User: How does a small helical binder cover a greasy surface that has charged residues around its edge? The target is a DUF2267 domain-containing protein from Sporichthya.

Target sequence: MDQDEFIEQVRIRARLSSRSEVERAIAAALETLGEAMANSAAVSLASKLPGEIGDHLRRTAADPEVPRIPIEQFFARVAEREGVPRHAAITHSTAVLKVAGEARRSAPTYVSAESGLSFANLFSGFFGAAARSA

Starting minibinder, 76 residues: SKSIEDEIKHLKYAIKKLKKDVKKKDNKALKKALKLLKKALKEVKKDYEAGIESAVKALIILEDLVIEAEEEEEAA

A model of the two together, with the target as the first chain:
Amino acid sequence: MDQDEFIEQVRIRARLSSRSEVERAIAAALETLGEAMANSAAVSLASKLPGEIGDHLRRTAADPEVPRIPIEQFFARVAEREGVPRHAAITHSTAVLKVAGEARRSAPTYVSAESGLSFANLFSGFFGAAARSA
Amino acid sequence: SKSIEDEIKHLKYAIKKLKKDVKKKDNKALKKALKLLKKALKEVKKDYEAGIESAVKALIILEDLVIEAEEEEEAA
Repeated sequence: MDQDEFIEQVRIRARLSSRSEVERAIAAALETLGEAMANSAAVSLASKLPGEIGDHLRRTAADPEVPRIPIEQFFARVAEREGVPRHAAITHSTAVLKVAGEARRSAPTYVSAESGLSFANLFSGFFGAAARSA
Repeated sequence: SKSIEDEIKHLKYAIKKLKKDVKKKDNKALKKALKLLKKALKEVKKDYEAGIESAVKALIILEDLVIEAEEEEEAA
């Protein structure tokens, strides 16, 4: 998936109409994700995203002076960054994270001996169900 | 149907399986993710948006653990 396809997929799932709205949604969600994840994990994820999309994640994750936020603050922080109500931040972040999960190039697997499941597959499966349900 | 509830139940099952195989540090994160998924199941029936919020928070925790585990394997 290249950068333009990433943006288009987010536009569809977030039900946004303008490219500038989509780019703001992507930036807010990924910058906030860079604050919520461990620094090294977020930098690793950024390397798996197409084109300049990973730069949003790196902007907060690669700066050691940026403190981690508790996960409870995630959507409030996205809403603040994007300048939207909380409900829109949830919708937009869900779309961005689903597309990011689909765009990952490697199939990272931390597999339990019993199931062969990975968190990446669970992540993509869950967001797929959420997009279809409503 | 293939509902959000079914997906959350599948994630809870996967978490319970993984707790046996993870370090104590990672077990705390899995317990938090499991608590969030249990909360999401209660919320999604009455307040869909709140349920989705709790579930997404759990998924972010889980993704962080997957990537950390991958980096530990690569460093080994």

Expert: It has to match both chemistries. The binder's third helix, helped by the first, lies against target phenylalanines 75, 119, 123, 126 and 127, while binder glutamates meet the target's Arg86 and Arg104. Every structure and binding effect here comes from computation, not experiment.

User: What happens to binding when the binder carries aspartates in place of Leu59 and Leu62?

Expert: Predicted binding deteriorates sharply, and no reliable pose emerges. In the template, meaning the best design so far, these third-helix leucines cover the target's Phe119, Phe123, Phe126 and Phe127. Burying carboxylates there is probably costly.

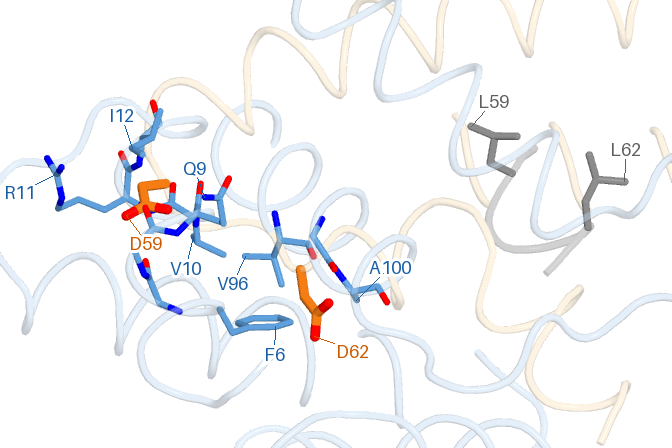
Aspartates at 59 and 62, overlaid on the template pose near target Val96 and Val99, with old side chains gray, new ones orange and target residues blue. These views use one predicted model apiece and draw its polar contacts as dashes; the text goes by what most predictions agree on, which may be fewer bonds.

User: Would I regret ordering phenylalanine in place of Leu11 with lysine in place of Val56?

Expert: Probably; predicted binding is far worse, with no trustworthy pose. Leu11 rests on the target's Leu122 and Phe126, and Val56 on its Phe75 and Phe127. Either extra bulk or buried charge could be responsible.

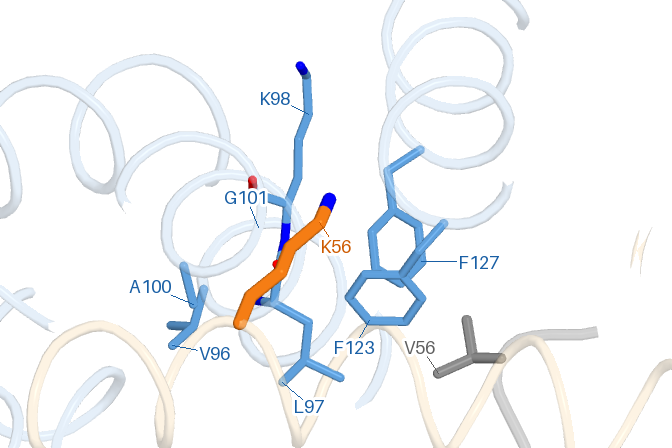
Lysine at 56, overlaid on the template pose near target Leu97, Phe123 and Phe127.

User: Claim: methionines in place of Ala14 and Ile60 beat the template. Agree or disagree?

Expert: Disagree; the mutant is predicted to bind far worse, and its placement is uncertain. Ala14 touches the target's Leu122, while Ile60 sits among its Leu33, Ile71, Phe74 and Leu97. Methionine is hydrophobic too, so shape may be the problem.

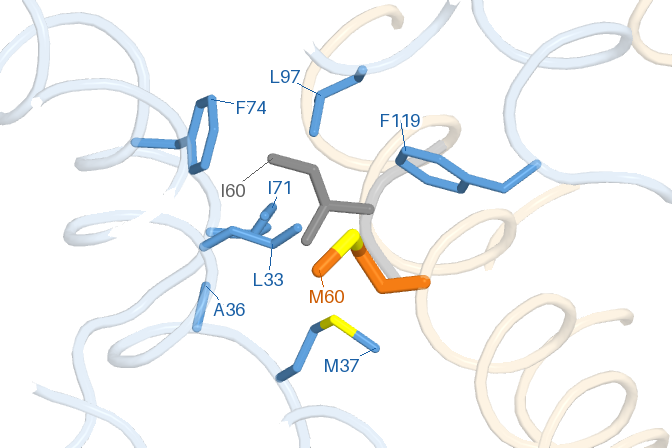
Methionine at 60 with target Leu33, Ile71, Phe74 and Leu97.

User: What comes of leucine in place of Glu7 and tyrosine in place of Lys57?

Expert: Predicted binding improves greatly, making this the template. Tyr57 keeps the lysine's packing on target Ile71, Glu72 and Phe75, adds a hydrogen bond to Glu72's backbone, and removes a positive charge near target Arg86, all plausibly helpful. Leu7 only grazes target Leu122, whereas the glutamate lay on Phe126 and Ala129. The pose also shifts, so neither substitution gets sole credit.

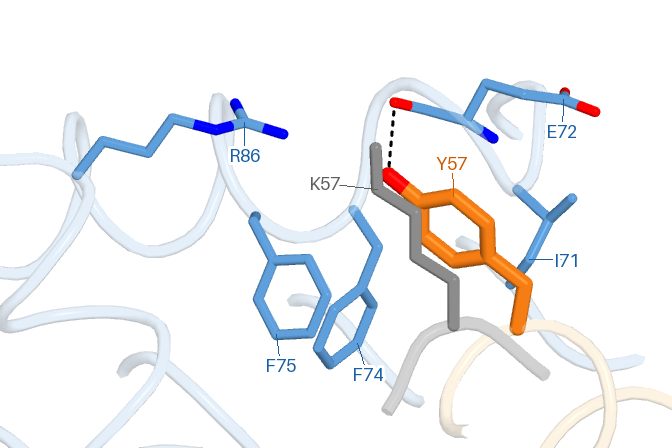
Tyrosine at 57 with target Ile71, Glu72, Phe75 and Arg86.

User: Would I regret tyrosines in place of His10 and Glu53, plus valines in place of Leu18 and Tyr57?

Expert: Probably; modelled binding falls steeply, leaving no dependable pose. The mutant gives up Glu53's salt bridge to target Arg86, Tyr57's ring, and the histidine that bonds to the target backbone at Asn121 and Leu122. It also shortens Leu18, which touches target Leu117. These effects can't be separated.

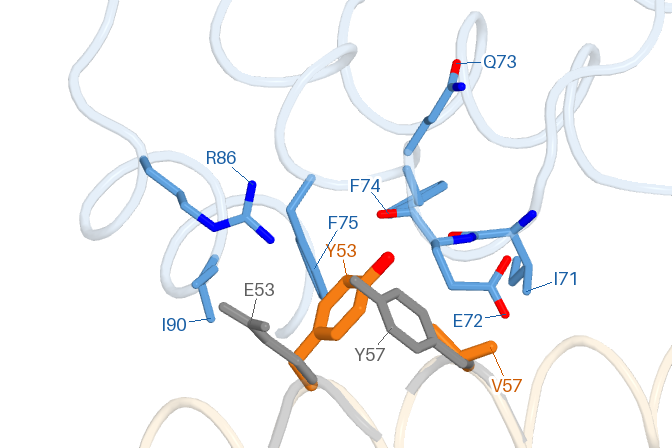
Tyrosine at 53 and valine at 57, overlaid on the template pose near target Phe75, Arg86 and Ile90.

User: Claim: glutamate in place of Leu18 with glycine in place of Ala55 binds better.

Expert: Disagree; the prediction is far worse, without a credible pose. Glutamate puts charge where leucine meets target Leu117. Ala55 hardly reaches target Leu122, but glycine could loosen the binder's third helix.

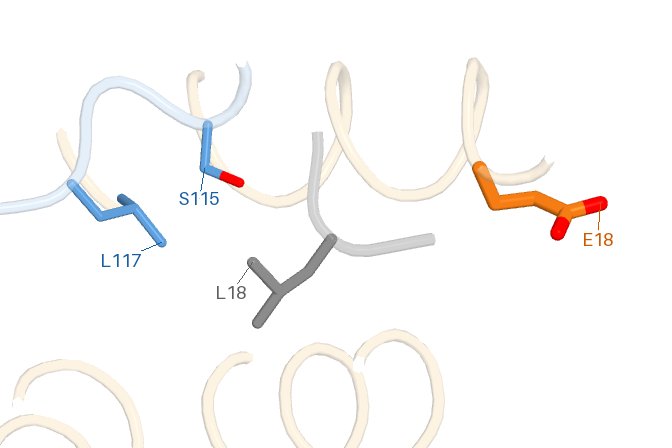
Glutamate at 18, overlaid on the template pose near target Ser115 and Leu117.

User: What happens with glutamine in place of Ala55 and phenylalanine in place of Leu59?

Expert: Binding probably deteriorates. Gln55 reaches target Phe126, while Phe59 keeps target Phe119 and Phe123 and exchanges Ser118 and Leu122 for Leu97. These contacts don't clearly explain the decline.

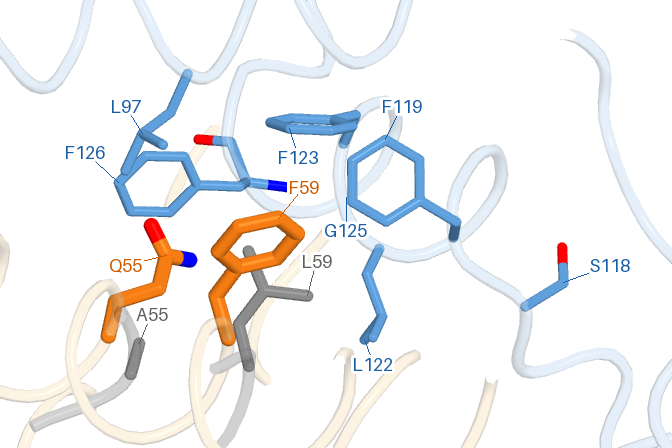
Glutamine at 55 and phenylalanine at 59 with target Leu97, Phe119, Phe123 and Phe126.

User: Would I regret tryptophans in place of Leu7 and Glu53, serine in place of Asp21 and tyrosine in place of Lys24?

Expert: Probably; computed binding is much worse, and the pose is unresolved. Leu7 and Lys24 barely meet the target, but Asp21 hydrogen-bonds to its Ser115. Once more a large ring replaces Glu53's bridge to target Arg86, a suggestive but unisolated cause.

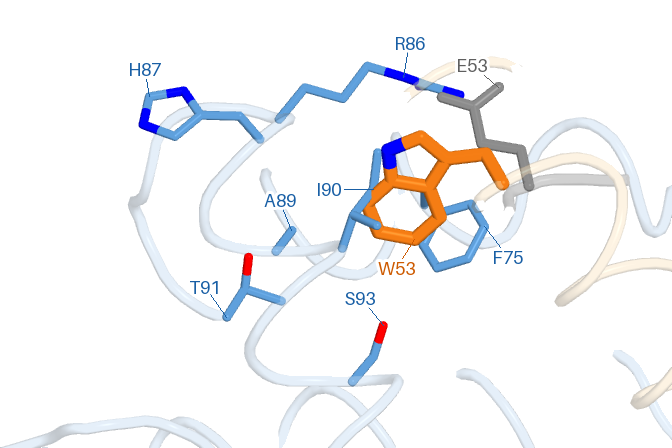
Tryptophan at 53, overlaid on the template pose near target Phe75, Arg86 and Ile90.

User: Claim: binding improves with histidine in place of Lys2, glutamine in place of Leu59, leucine in place of Asp64 and serine in place of Ala69.

Expert: Disagree; it is predicted to be far worse, in a shifted pose. Leu64 touches target Leu33 and Met37 but cannot make the aspartate's hydrogen bond to the target's Ala38 backbone, which may matter. Gln59 lies on target Phe123 and Phe127, and the first helix loses hold of target Ser115. Positions 2 and 69 make little contact either way.

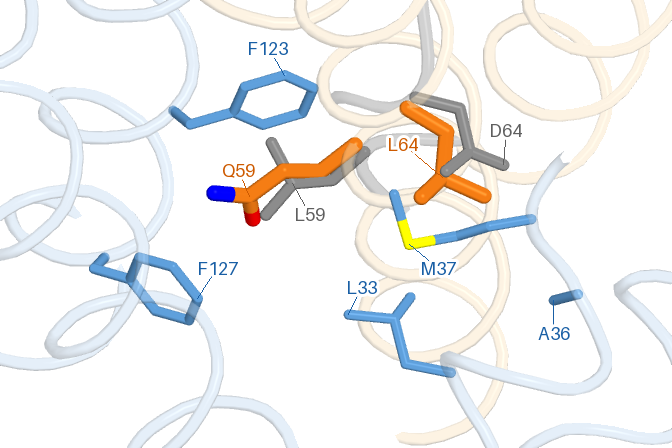
Glutamine at 59 and leucine at 64 near target Leu33, Met37, Phe123 and Phe127, with the template overlaid on the mutant's pose.

User: What follows from tyrosine in place of Leu36, lysine in place of Ala50, leucine in place of Glu63 and aspartate in place of Val66?

Expert: Binding probably improves, and this becomes the template. Leu63 packs against target Met37, Arg104 and Phe119, while Asp66 takes over Glu63's salt bridge to Arg104. Tyr36, on the second helix, gains a hydrogen bond to target Glu72, and Lys50 makes no lasting contact. Moving charge outward from the greasy patch may help, though the credit is shared.

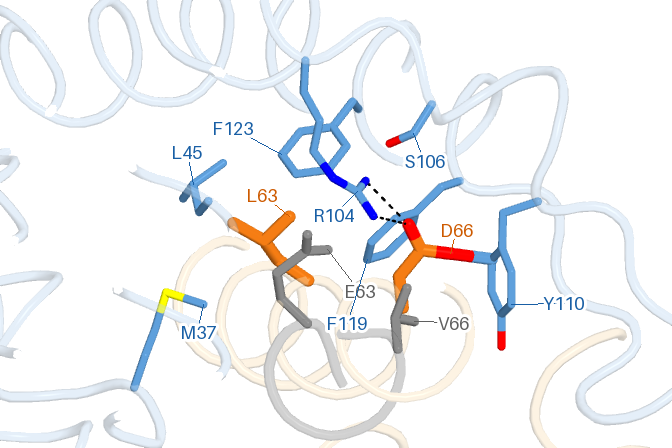
Leucine at 63 and aspartate at 66 with target Met37, Arg104 and Phe119.

User: Would I regret methionine in place of Lys32 with glutamine in place of Leu59?

Expert: Not really; predicted binding is about unchanged, so the template stays. Met32 drops the salt bridge to target Glu72, and Gln59 still lies among target Leu122, Phe126 and Phe127. Position 59 apparently tolerates a neutral polar group here.

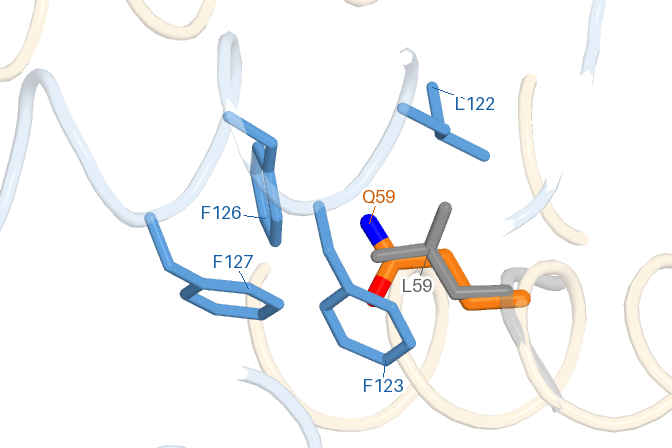
Glutamine at 59 with target Leu122, Phe123, Phe126 and Phe127.

User: Claim: valine in place of Glu49 with tyrosine in place of Asp64 binds better.

Expert: Disagree; it is expected to bind far worse. Glu49 lies along target His87 and Ile90, whereas valine just brushes Ile90. Tyr64 touches target Met37 and Ala41 but, like leucine earlier, forfeits the bond to the Ala38 backbone. Either loss could be responsible.

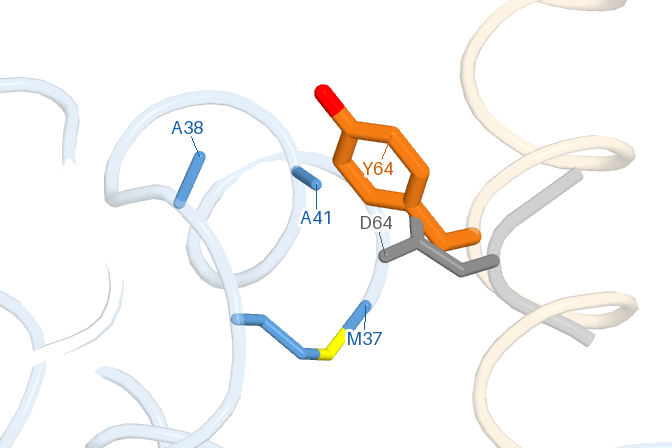
Tyrosine at 64 with target Met37, Ala38 and Ala41.

User: What happens with phenylalanine in place of Leu59 and glutamine in place of Asp66?

Expert: Binding probably stays level, and the template stands. Phe59 moves from target Leu122, Phe126 and Phe127 toward Phe119 and Phe123. Gln66 swaps the bridge to target Arg104 for contact with Thr109, suggesting that this bridge is dispensable.

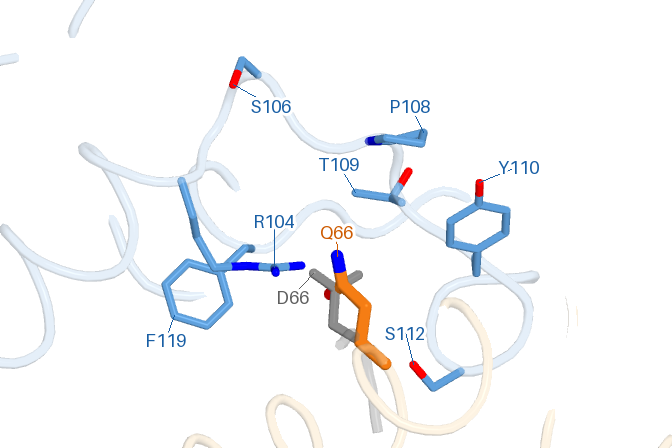
Glutamine at 66 with target Arg104, Thr109 and Tyr110.

User: Would I regret phenylalanine in place of Asp66 with leucine in place of Glu71?

Expert: No, predicted binding improves, and both enter the template. Phe66 leaves target Arg104 to nestle among Tyr110, Leu117, Ser118 and Phe119, a largely nonpolar loop surface that should suit a ring. Leu71 trades a hydrogen bond to target Ser44 for packing on Ser40 and Ser44. Their individual shares are unknown.

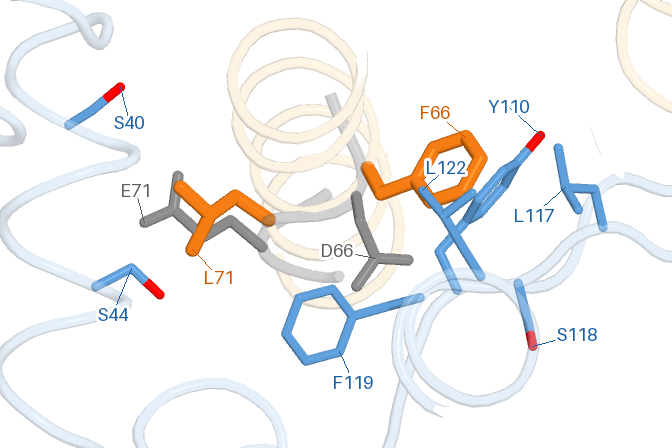
Phenylalanine at 66 and leucine at 71 with target Ser40, Ser44, Tyr110, Leu117 and Phe119.

User: Claim: phenylalanine in place of Leu37 with isoleucine in place of Glu70 binds better.

Expert: Disagree; modelled binding is worse. Ile70 touches target Tyr110 but loses the glutamate's salt bridge to Arg104 and hydrogen bond to the Thr109 backbone, a plausible cost. Phe37 also moves from target Phe126 to Leu122.

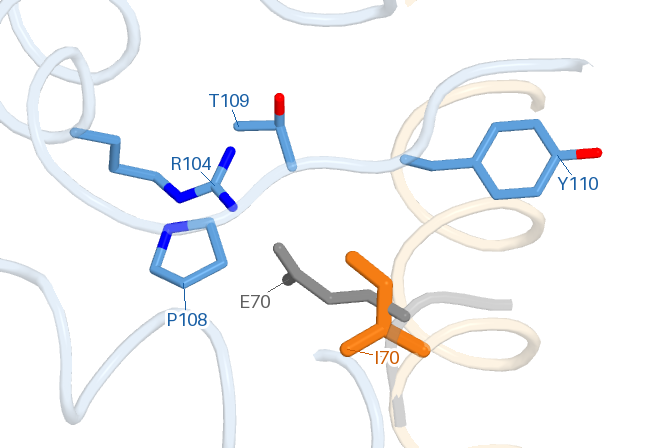
Isoleucine at 70 with target Arg104, Thr109 and Tyr110.

User: What results from glutamate in place of Lys17 and methionine in place of Ala69?

Expert: Binding probably stays level, so neither is kept. Glu17 loses a hydrogen bond to the target's Ser115 backbone but still touches Ser115 and Leu117. Met69 only skims target Tyr110, where alanine packs. Both positions seem peripheral.

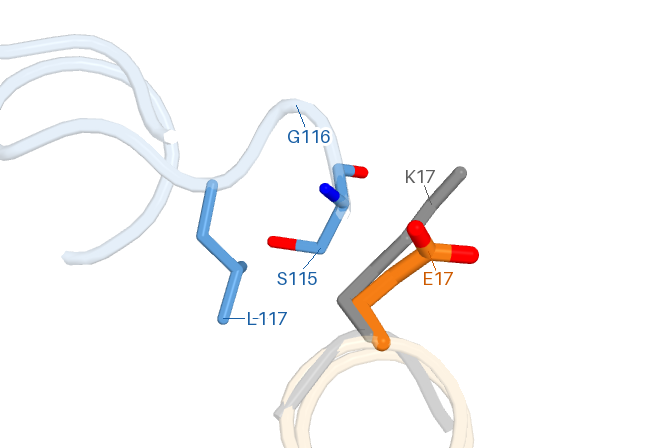
Glutamate at 17 with target Ser115, Gly116 and Leu117.

User: Would I regret phenylalanine in place of Leu62 with leucine in place of Glu70?

Expert: Probably; predicted binding drops a long way. Leu70 scarcely reaches target Arg104, and both of the glutamate's polar links vanish again. Phe62 adds target Leu117 to its Leu122 contact, but binder Lys17 and Lys20 leave target Ser115, so the ring may share the blame.

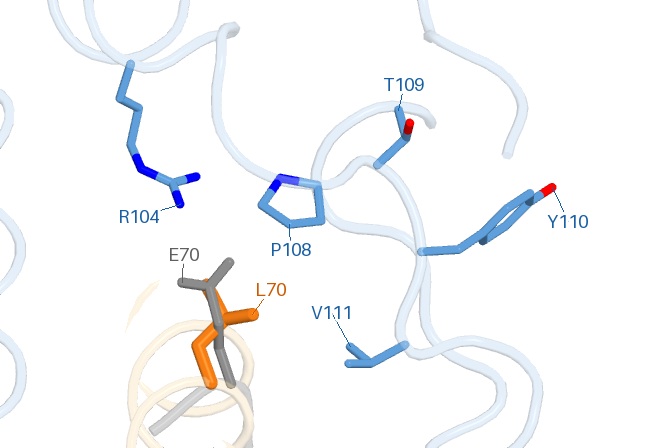
Leucine at 70 with target Arg104, Thr109 and Tyr110.

User: Claim: glutamate in place of Lys17 with asparagine in place of Asp64 binds better.

Expert: Disagree; the prediction is about equal, and the template remains. Glu17 shifts to target Gly116. Asn64 preserves the Met37 contact and the Ala38 backbone bond on the target, suggesting that hydrogen bonding matters more than charge there.

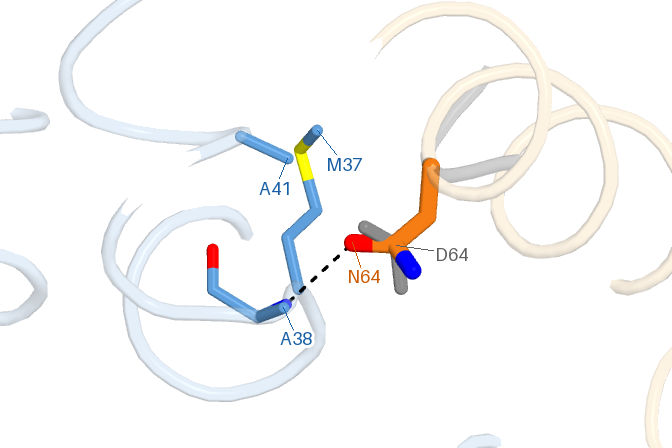
Asparagine at 64 with target Met37, Ala38 and Ala41.

User: Which design comes out best, and what does this target want?

Expert: The best carries Leu7, Tyr36, Lys50, Tyr57, Leu63, Phe66 and Leu71. It is predicted to bind far better than the start, with a confidently modelled interface.

Final sequence: SKSIEDLIKHLKYAIKKLKKDVKKKDNKALKKALKYLKKALKEVKKDYEKGIESAVYALIILLDLFIEAELEEEAA

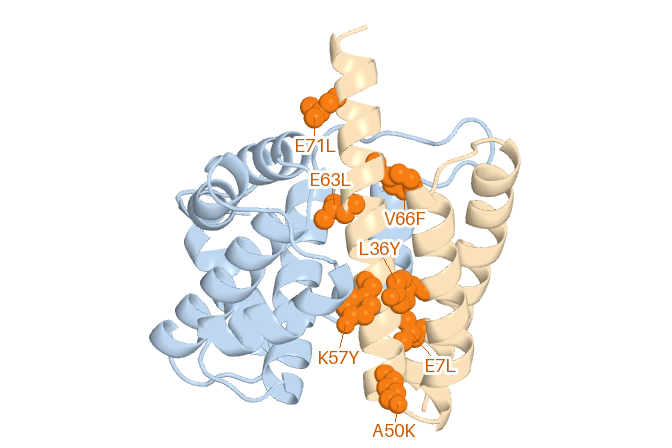
The final complex, with the target pale blue, the binder pale orange and side chains that differ from the start as orange spheres.

The predictions favor a hydrophobic face on the binder's third helix: Val56, Ile60, Leu62 and Leu63, with Tyr57 against target Phe75 and Phe66 against the Tyr110 to Phe119 loop. Position 59 can take leucine, phenylalanine or glutamine, depending on its companions.

Around that face, they favor binder glutamates at 53 and 70 for the target's Arg86 and Arg104, and aspartate or asparagine at 64 for its Ala38 backbone.

They disfavor charge at 56, 59 or 62, and greasy or aromatic replacements at 53, 64 or 70. Because the substitutions all come in groups, each single-position preference remains an inference.